The target is the nitrogen fixation protein NifU from an unclassified Spiroplasma, or possibly one domain of it: MTNREIMLKNYSEPEFKKELNGSNVVSEEYKSRSCNDDVVLFFNIDKTIIKEMTFMGEGCAVSTSNANLICKIFTNKNIQECKVIADEYLKMINNETFDRTIMGELLIFEDIRNQRSRKKCATLTMNTFINFITKFY

The starting binder was an 83-residue minibinder: QRRRPTTPRGRELEREIEERARLRLAALLALYRLEEPVDRLIERSGSPDAERIDEAFHQAHKSAMRAILRLQEADERALEAAQ

A model of the two together, with the target as the first chain:
Amino acid sequence: MTNREIMLKNYSEPEFKKELNGSNVVSEEYKSRSCNDDVVLFFNIDKTIIKEMTFMGEGCAVSTSNANLICKIFTNKNIQECKVIADEYLKMINNETFDRTIMGELLIFEDIRNQRSRKKCATLTMNTFINFITKFY
Amino acid sequence: QRRRPTTPRGRELEREIEERARLRLAALLALYRLEEPVDRLIERSGSPDAERIDEAFHQAHKSAMRAILRLQEADERALEAAQ
Repeated sequence: MTNREIMLKNYSEPEFKKELNGSNVVSEEYKSRSCNDDVVLFFNIDKTIIKEMTFMGEGCAVSTSNANLICKIFTNKNIQECKVIADEYLKMINNETFDRTIMGELLIFEDIRNQRSRKKCATLTMNTFINFITKFY
Repeated sequence: QRRRPTTPRGRELEREIEERARLRLAALLALYRLEEPVDRLIERSGSPDAERIDEAFHQAHKSAMRAILRLQEADERALEAAQ
């Protein structure tokens, strides 16, 4: 499958687009002014492991597929490892030097950095994640 | 996973929806391929209206892709009802 086909599968079949419920679930919201998209991230964390990460919100194909893939990758992963991945991903989108070896499937978004107006949609979820981590960890 | 239909009418509907799913994917791909060239044209234009035009395109494009997903959802509901 091409990068576009992978992206569209994450957009049309967003397995991780759902609310999480439970006394230990926390959420973080961010709304982008530029693309009129929003995202709410939901986290079920046990110690330092994200047991499950999901999202809700109104988004375009780029922002929705990005959120779905990030939730998939970060579920069952250590928070500090996710933070390293998030920081490197934002470098990639912002045309800075980054570690390709830890991007995995996130590399499908690399070419979005060449589309000025779509970069904000491609950074919405990771900015929300970093905001969450900064507050609580 | 969704249960497959067991009736002759349900199986016929499943085949029709599979063909429509291929057409929907082709439409989503065509719409998605428009993003980069339109972004490039707006950027190169130097127009004082560039941001307004980009937002209008983004909203229309987003709406068109959502309409295709609504058709997908309707087909999925129709298959469930044919069980």

The binder laid two helices across the target. The first met the target helix carrying R4, M7 and L8 and reached toward Q115, S117 and R118. The second ran from S117, past the loops holding C35, D37, E58 and C60, to Y11 and S12. All structures and outcomes here came from computer prediction, and no binding was measured. Each mutant was made from the best design so far, the incumbent, and compared with it.

The first mutant, L28I, came out far behind in the prediction. The binder's L28 had rested against the target's L8, and with isoleucine there the complex could not be placed with confidence. Isoleucine branches closer to the backbone, which may fit this spot or the helix poorly.

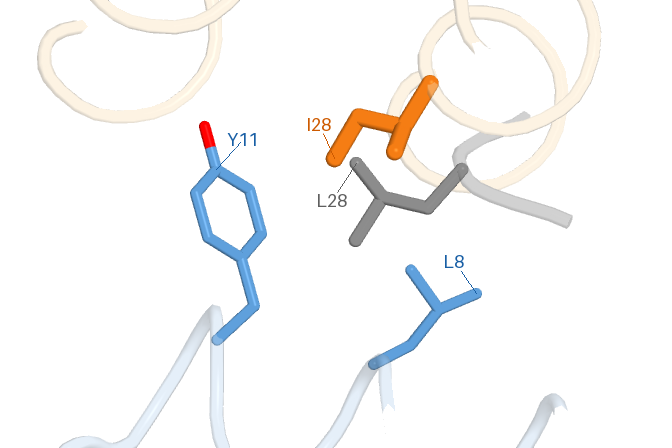
L28I beside the target's L8 and Y11, with the old side chain gray, the new one orange and target residues blue. Throughout, dashed lines are the polar contacts of just the one model drawn; the text follows the consensus of the predictions, so the two can differ.

L69I finished about level with the incumbent. Isoleucine lay against the target's Y11 and S12 just as leucine had, so this patch seems to accept either shape. The binder's E35 lost its salt bridge to the target's R118 at no evident cost. L69 stayed.

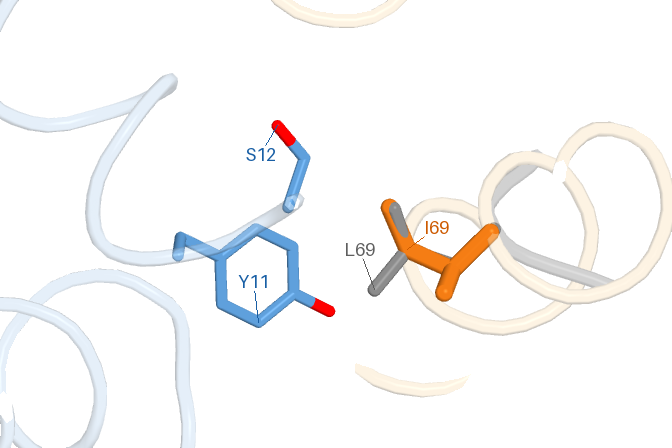
L69I with the target's Y11 and S12.

E36K also left the prediction essentially unchanged. Both side chains leaned on the target's Q115, a neutral residue that presumably tolerates either charge. E36 was retained.

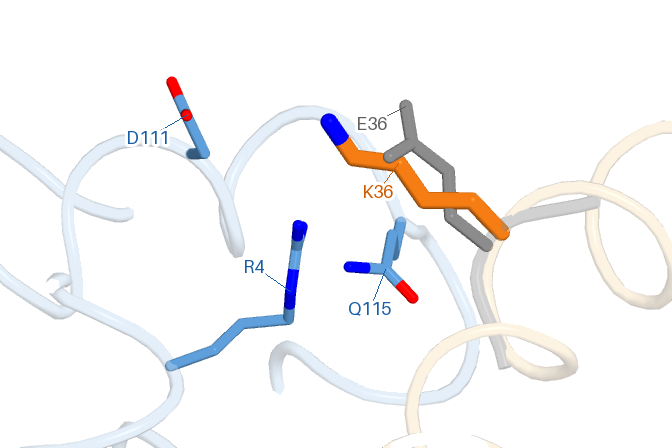
E36K with the target's R4, D111 and Q115.

E51D came out ahead and became the incumbent. Neither glutamate nor the shorter aspartate held a steady contact with the target, and the salt bridge from the binder's E35 to the target's R118 dropped out. The contacts do not explain the gain.

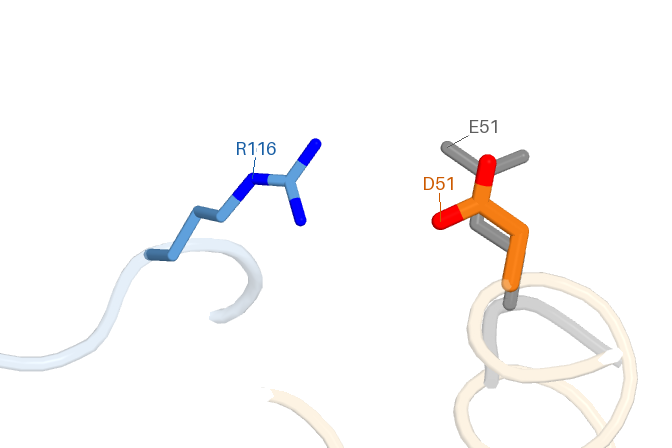
E51D and the target's R116.

With K62E, the prediction fell far behind. The binder's lysine had formed a salt bridge with the target's D37 while lying across G59 and C60. Glutamate gave no reliable binding arrangement, plausibly because it brought a negative charge up to another one.

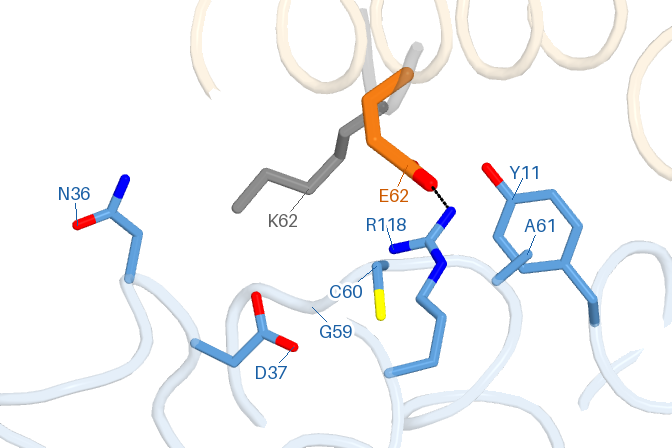
K62E among target residues including D37, G59 and C60.

K62M came out behind, though less severely. Methionine kept the contact with the target's G59 and C60 but could not pair with D37. Together, the two mutants suggest that lysine's carbon chain does part of the job and its positive tip adds to it.

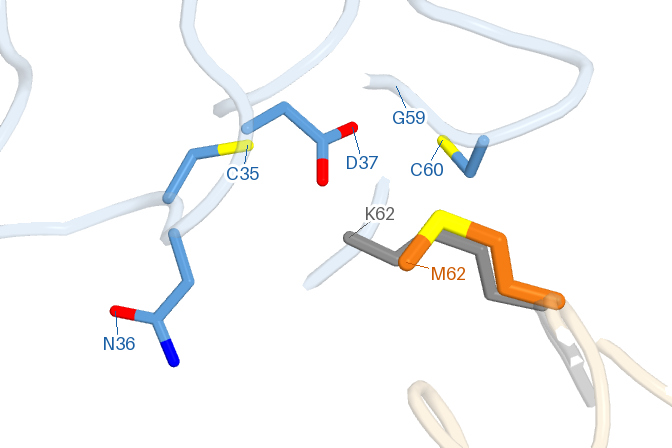
K62M with the target's C35, N36, D37, G59 and C60.

L25F moved ahead in the prediction and was carried forward. Leucine had made no lasting contact, whereas the larger ring reached the target's E5, L8 and K9, probably covering the leucine and the nonpolar stems of its charged neighbors. Further along the helix, the binder's Y32 picked up the target's V62, E35 settled against R118, and E36 formed a salt bridge with R4.

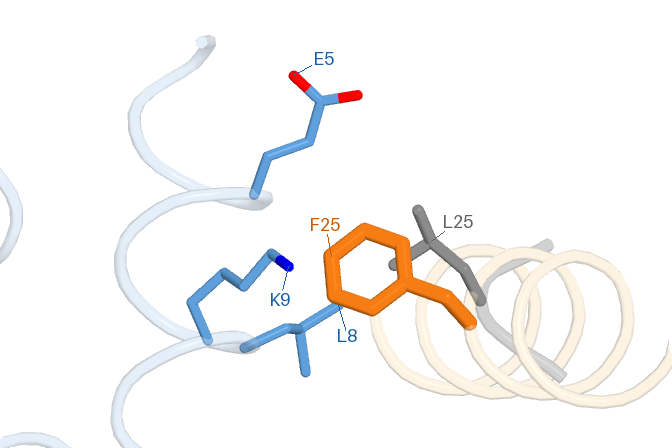
L25F with the target's E5, L8 and K9.

The double mutant D39G and E55K ended up behind. The binder's D39 had touched the target's Q115 and hydrogen-bonded to the backbone of R116, while glycine only grazed S117. Position 55 sat at the fringe of the target's S34 loop before and after. Polar links also vanished between the binder's E36, D51 and D54 and the target's R4, R116 and S117, respectively. Glycine can loosen a helix, but the cost cannot be assigned to either mutation.

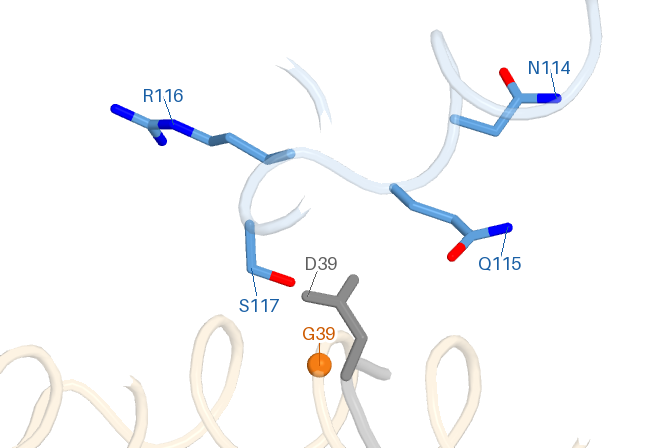
D39G with the target's N114, Q115, R116 and S117.

F57L landed far behind the incumbent. Neither residue had a steady hold on the target, and the one change elsewhere was a lost hydrogen bond from the binder's Q59 to the backbone of the target's C35. That hardly explains so large a drop. The ring may instead support the binder's own fold.

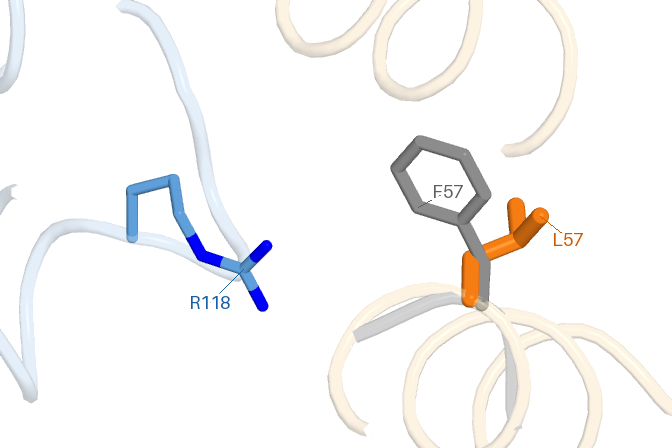
F57L and the target's R118.

D39S, on its own, came out behind. Serine merely brushed the target's S117 and R118, giving up aspartate's contact with Q115 and its hydrogen bond to the R116 backbone. The binder's Q59 again let go of the target's C35. Aspartate's reach and negative charge probably suit this arginine-bearing stretch better.

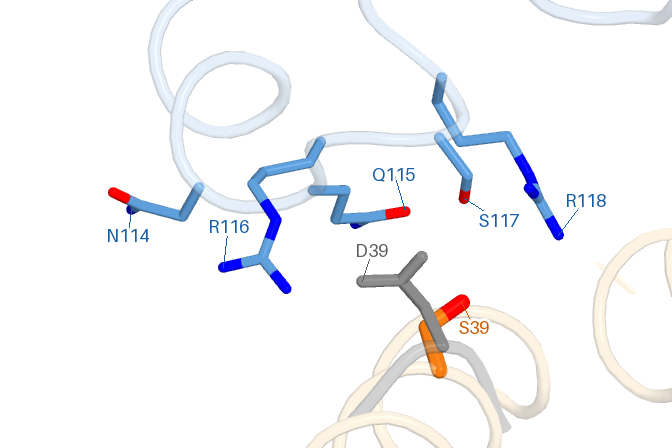
D39S with the target's N114 through R118.

Combining E55W with L69Y put the design far behind. Tryptophan only skimmed the target's S34 and N36. Tyrosine traded leucine's packing against the target's Y11 and S12 for a hydrogen bond to the Y11 backbone and a contact with P14. The first helix shifted as well, with the binder's F25, L28 and L29 losing the target's E5, L8 and R4, and F25 and L28 moving onto S12 and Y11. The added bulk may have pushed the binder out of register, though neither mutation was tested alone.

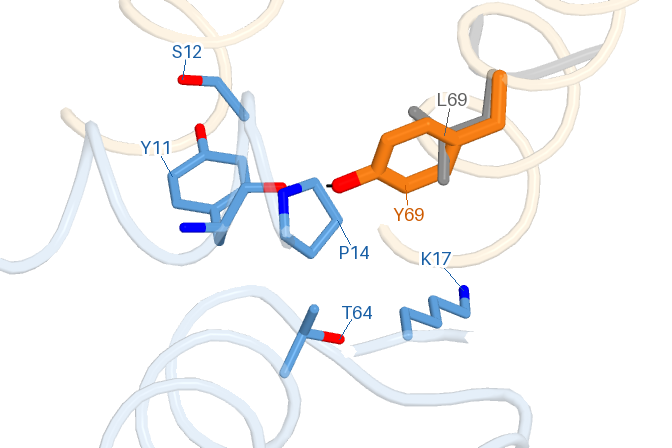
L69Y with target residues including Y11, S12 and P14, the old binder laid onto the new pose.

D39S paired with R66Q also trailed in the prediction. Serine made no steady contact, and glutamine replaced the binder's salt bridge to the target's E58 with a hydrogen bond to the G59 backbone. The binder's L29 and R33 also came away from the target's R4. Since D39S had already fallen behind alone, the effect of R66Q remained unclear.

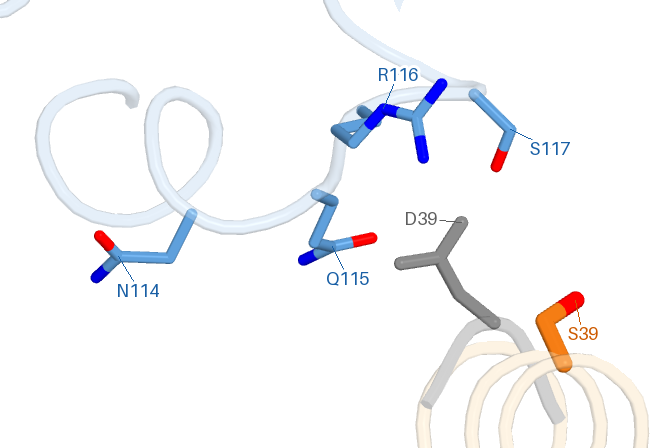
D39S with the target's N114, Q115, R116 and S117.

The mutant carrying F25Y and I42L came out behind. Tyrosine still covered the target's E5 and L8 but no longer K9, and leucine lost isoleucine's faint touch on the target's R116. The binder's Y32 and E35 slipped off the target's V62 and R118, although H58 gained a hydrogen bond to D37. Either the added hydroxyl or the reshaped side chain at 42 could be responsible.

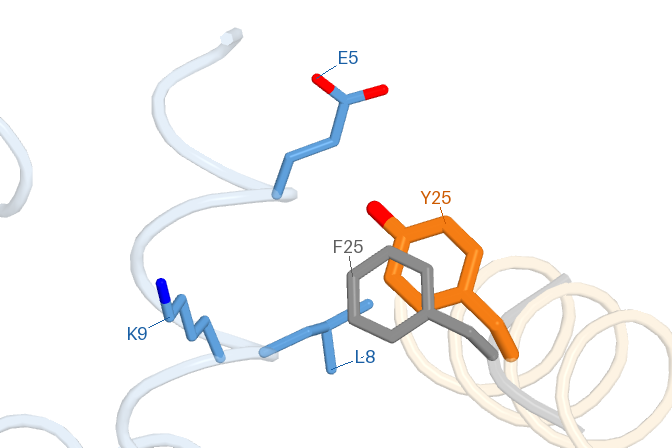
F25Y with the target's E5, L8 and K9.

R33E together with H61A pulled ahead and became the incumbent. The binder's R33 had pressed against the target's R4, positive beside positive. Glutamate only lightly touched R4, so any benefit there probably came from relieving repulsion. Neither histidine nor alanine at binder position 61 held a steady contact, and the credit cannot be divided between the two mutations.

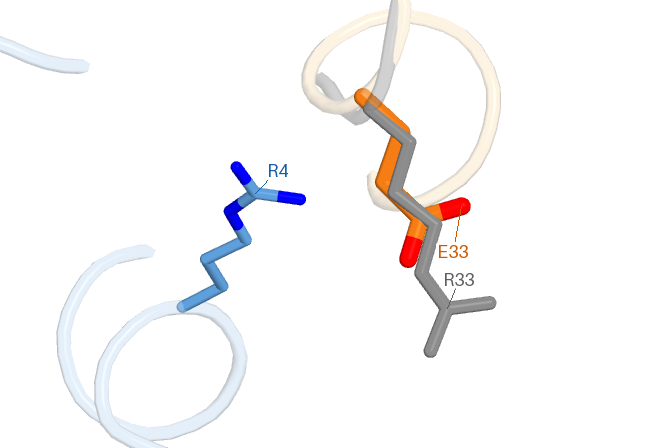
R33E and the target's R4.

P37E came out ahead too, and was kept. Neither residue engaged the target steadily, but nearby contacts rearranged. The binder's L29 and E36 moved from the target's E5 and Q115 onto R4, and Y32 moved from V62 onto R118. Proline lacks the backbone hydrogen that a regular helix needs, so replacing it may have let the first helix sit better.

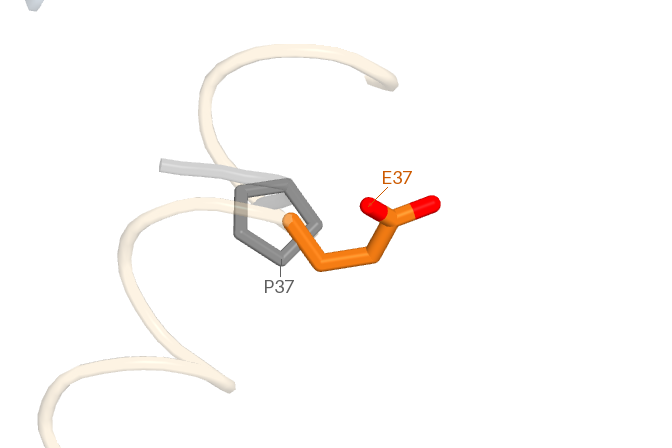
P37E, with no target residue close enough to be drawn.

M65A fell behind in the prediction. The binder's methionine had spanned the target's Y11 and A61, while alanine reached only Y11. The binder's H58 also lost the target's S117 and R118, and E33 lost R4. A new hydrogen bond from the binder's E55 to the target's N36 apparently did not make up for the thinner packing.

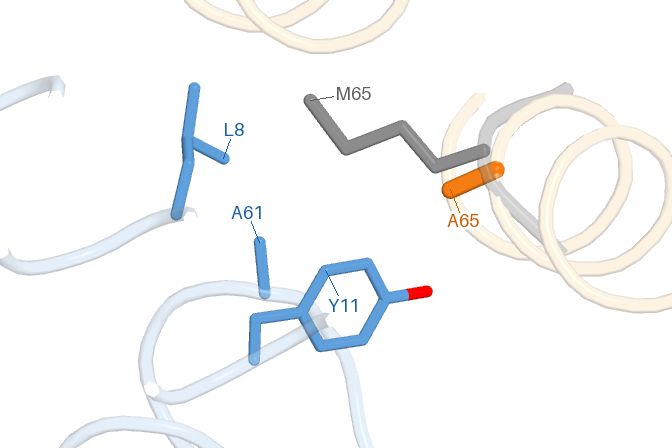
M65A with the target's L8, Y11 and A61.

The best design overall carried L25F, R33E, P37E, E51D and H61A. It came out far ahead of the start, with a confidently predicted interface: QRRRPTTPRGRELEREIEERARLRFAALLALYELEEEVDRLIERSGSPDADRIDEAFHQAAKSAMRAILRLQEADERALEAAQ

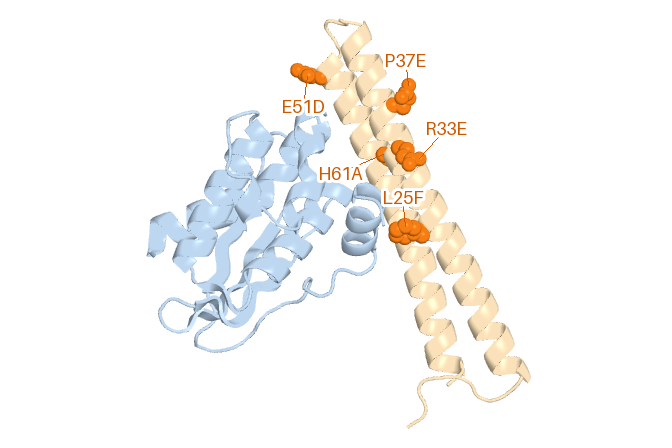
The final complex, with the target pale blue, the binder pale orange and side chains that differ from the start as orange spheres.

The predictions favor a binder that covers the target's helix from R4 to S12 with well-fitted hydrophobic side chains. That means phenylalanine at binder position 25, leucine at 28 and the long methionine at 65, with leucine or isoleucine at 69. L29 and Y32 also belong to this surface, though they were never varied.

Around that patch, the modelled interface pairs opposite charges. The binder's E35, E36, E43 and D51 form salt bridges with the target's R4, R116 and R118, while D39 and D54 hydrogen-bond to R116 and S117. Facing the target's acidic loops, the binder needs lysine at 62 for D37, and R66 pairs with E58. Away from direct contact, the predictions favor keeping F57 and having glutamate in place of proline at 37.

They argue against isoleucine at 28, an acidic or neutral replacement for K62, and smaller side chains at 39, 57 or 65. On the weaker evidence of double mutants, they also discourage a positive charge at 33 beside the target's R4, and bulky aromatics at 55 and 69 together.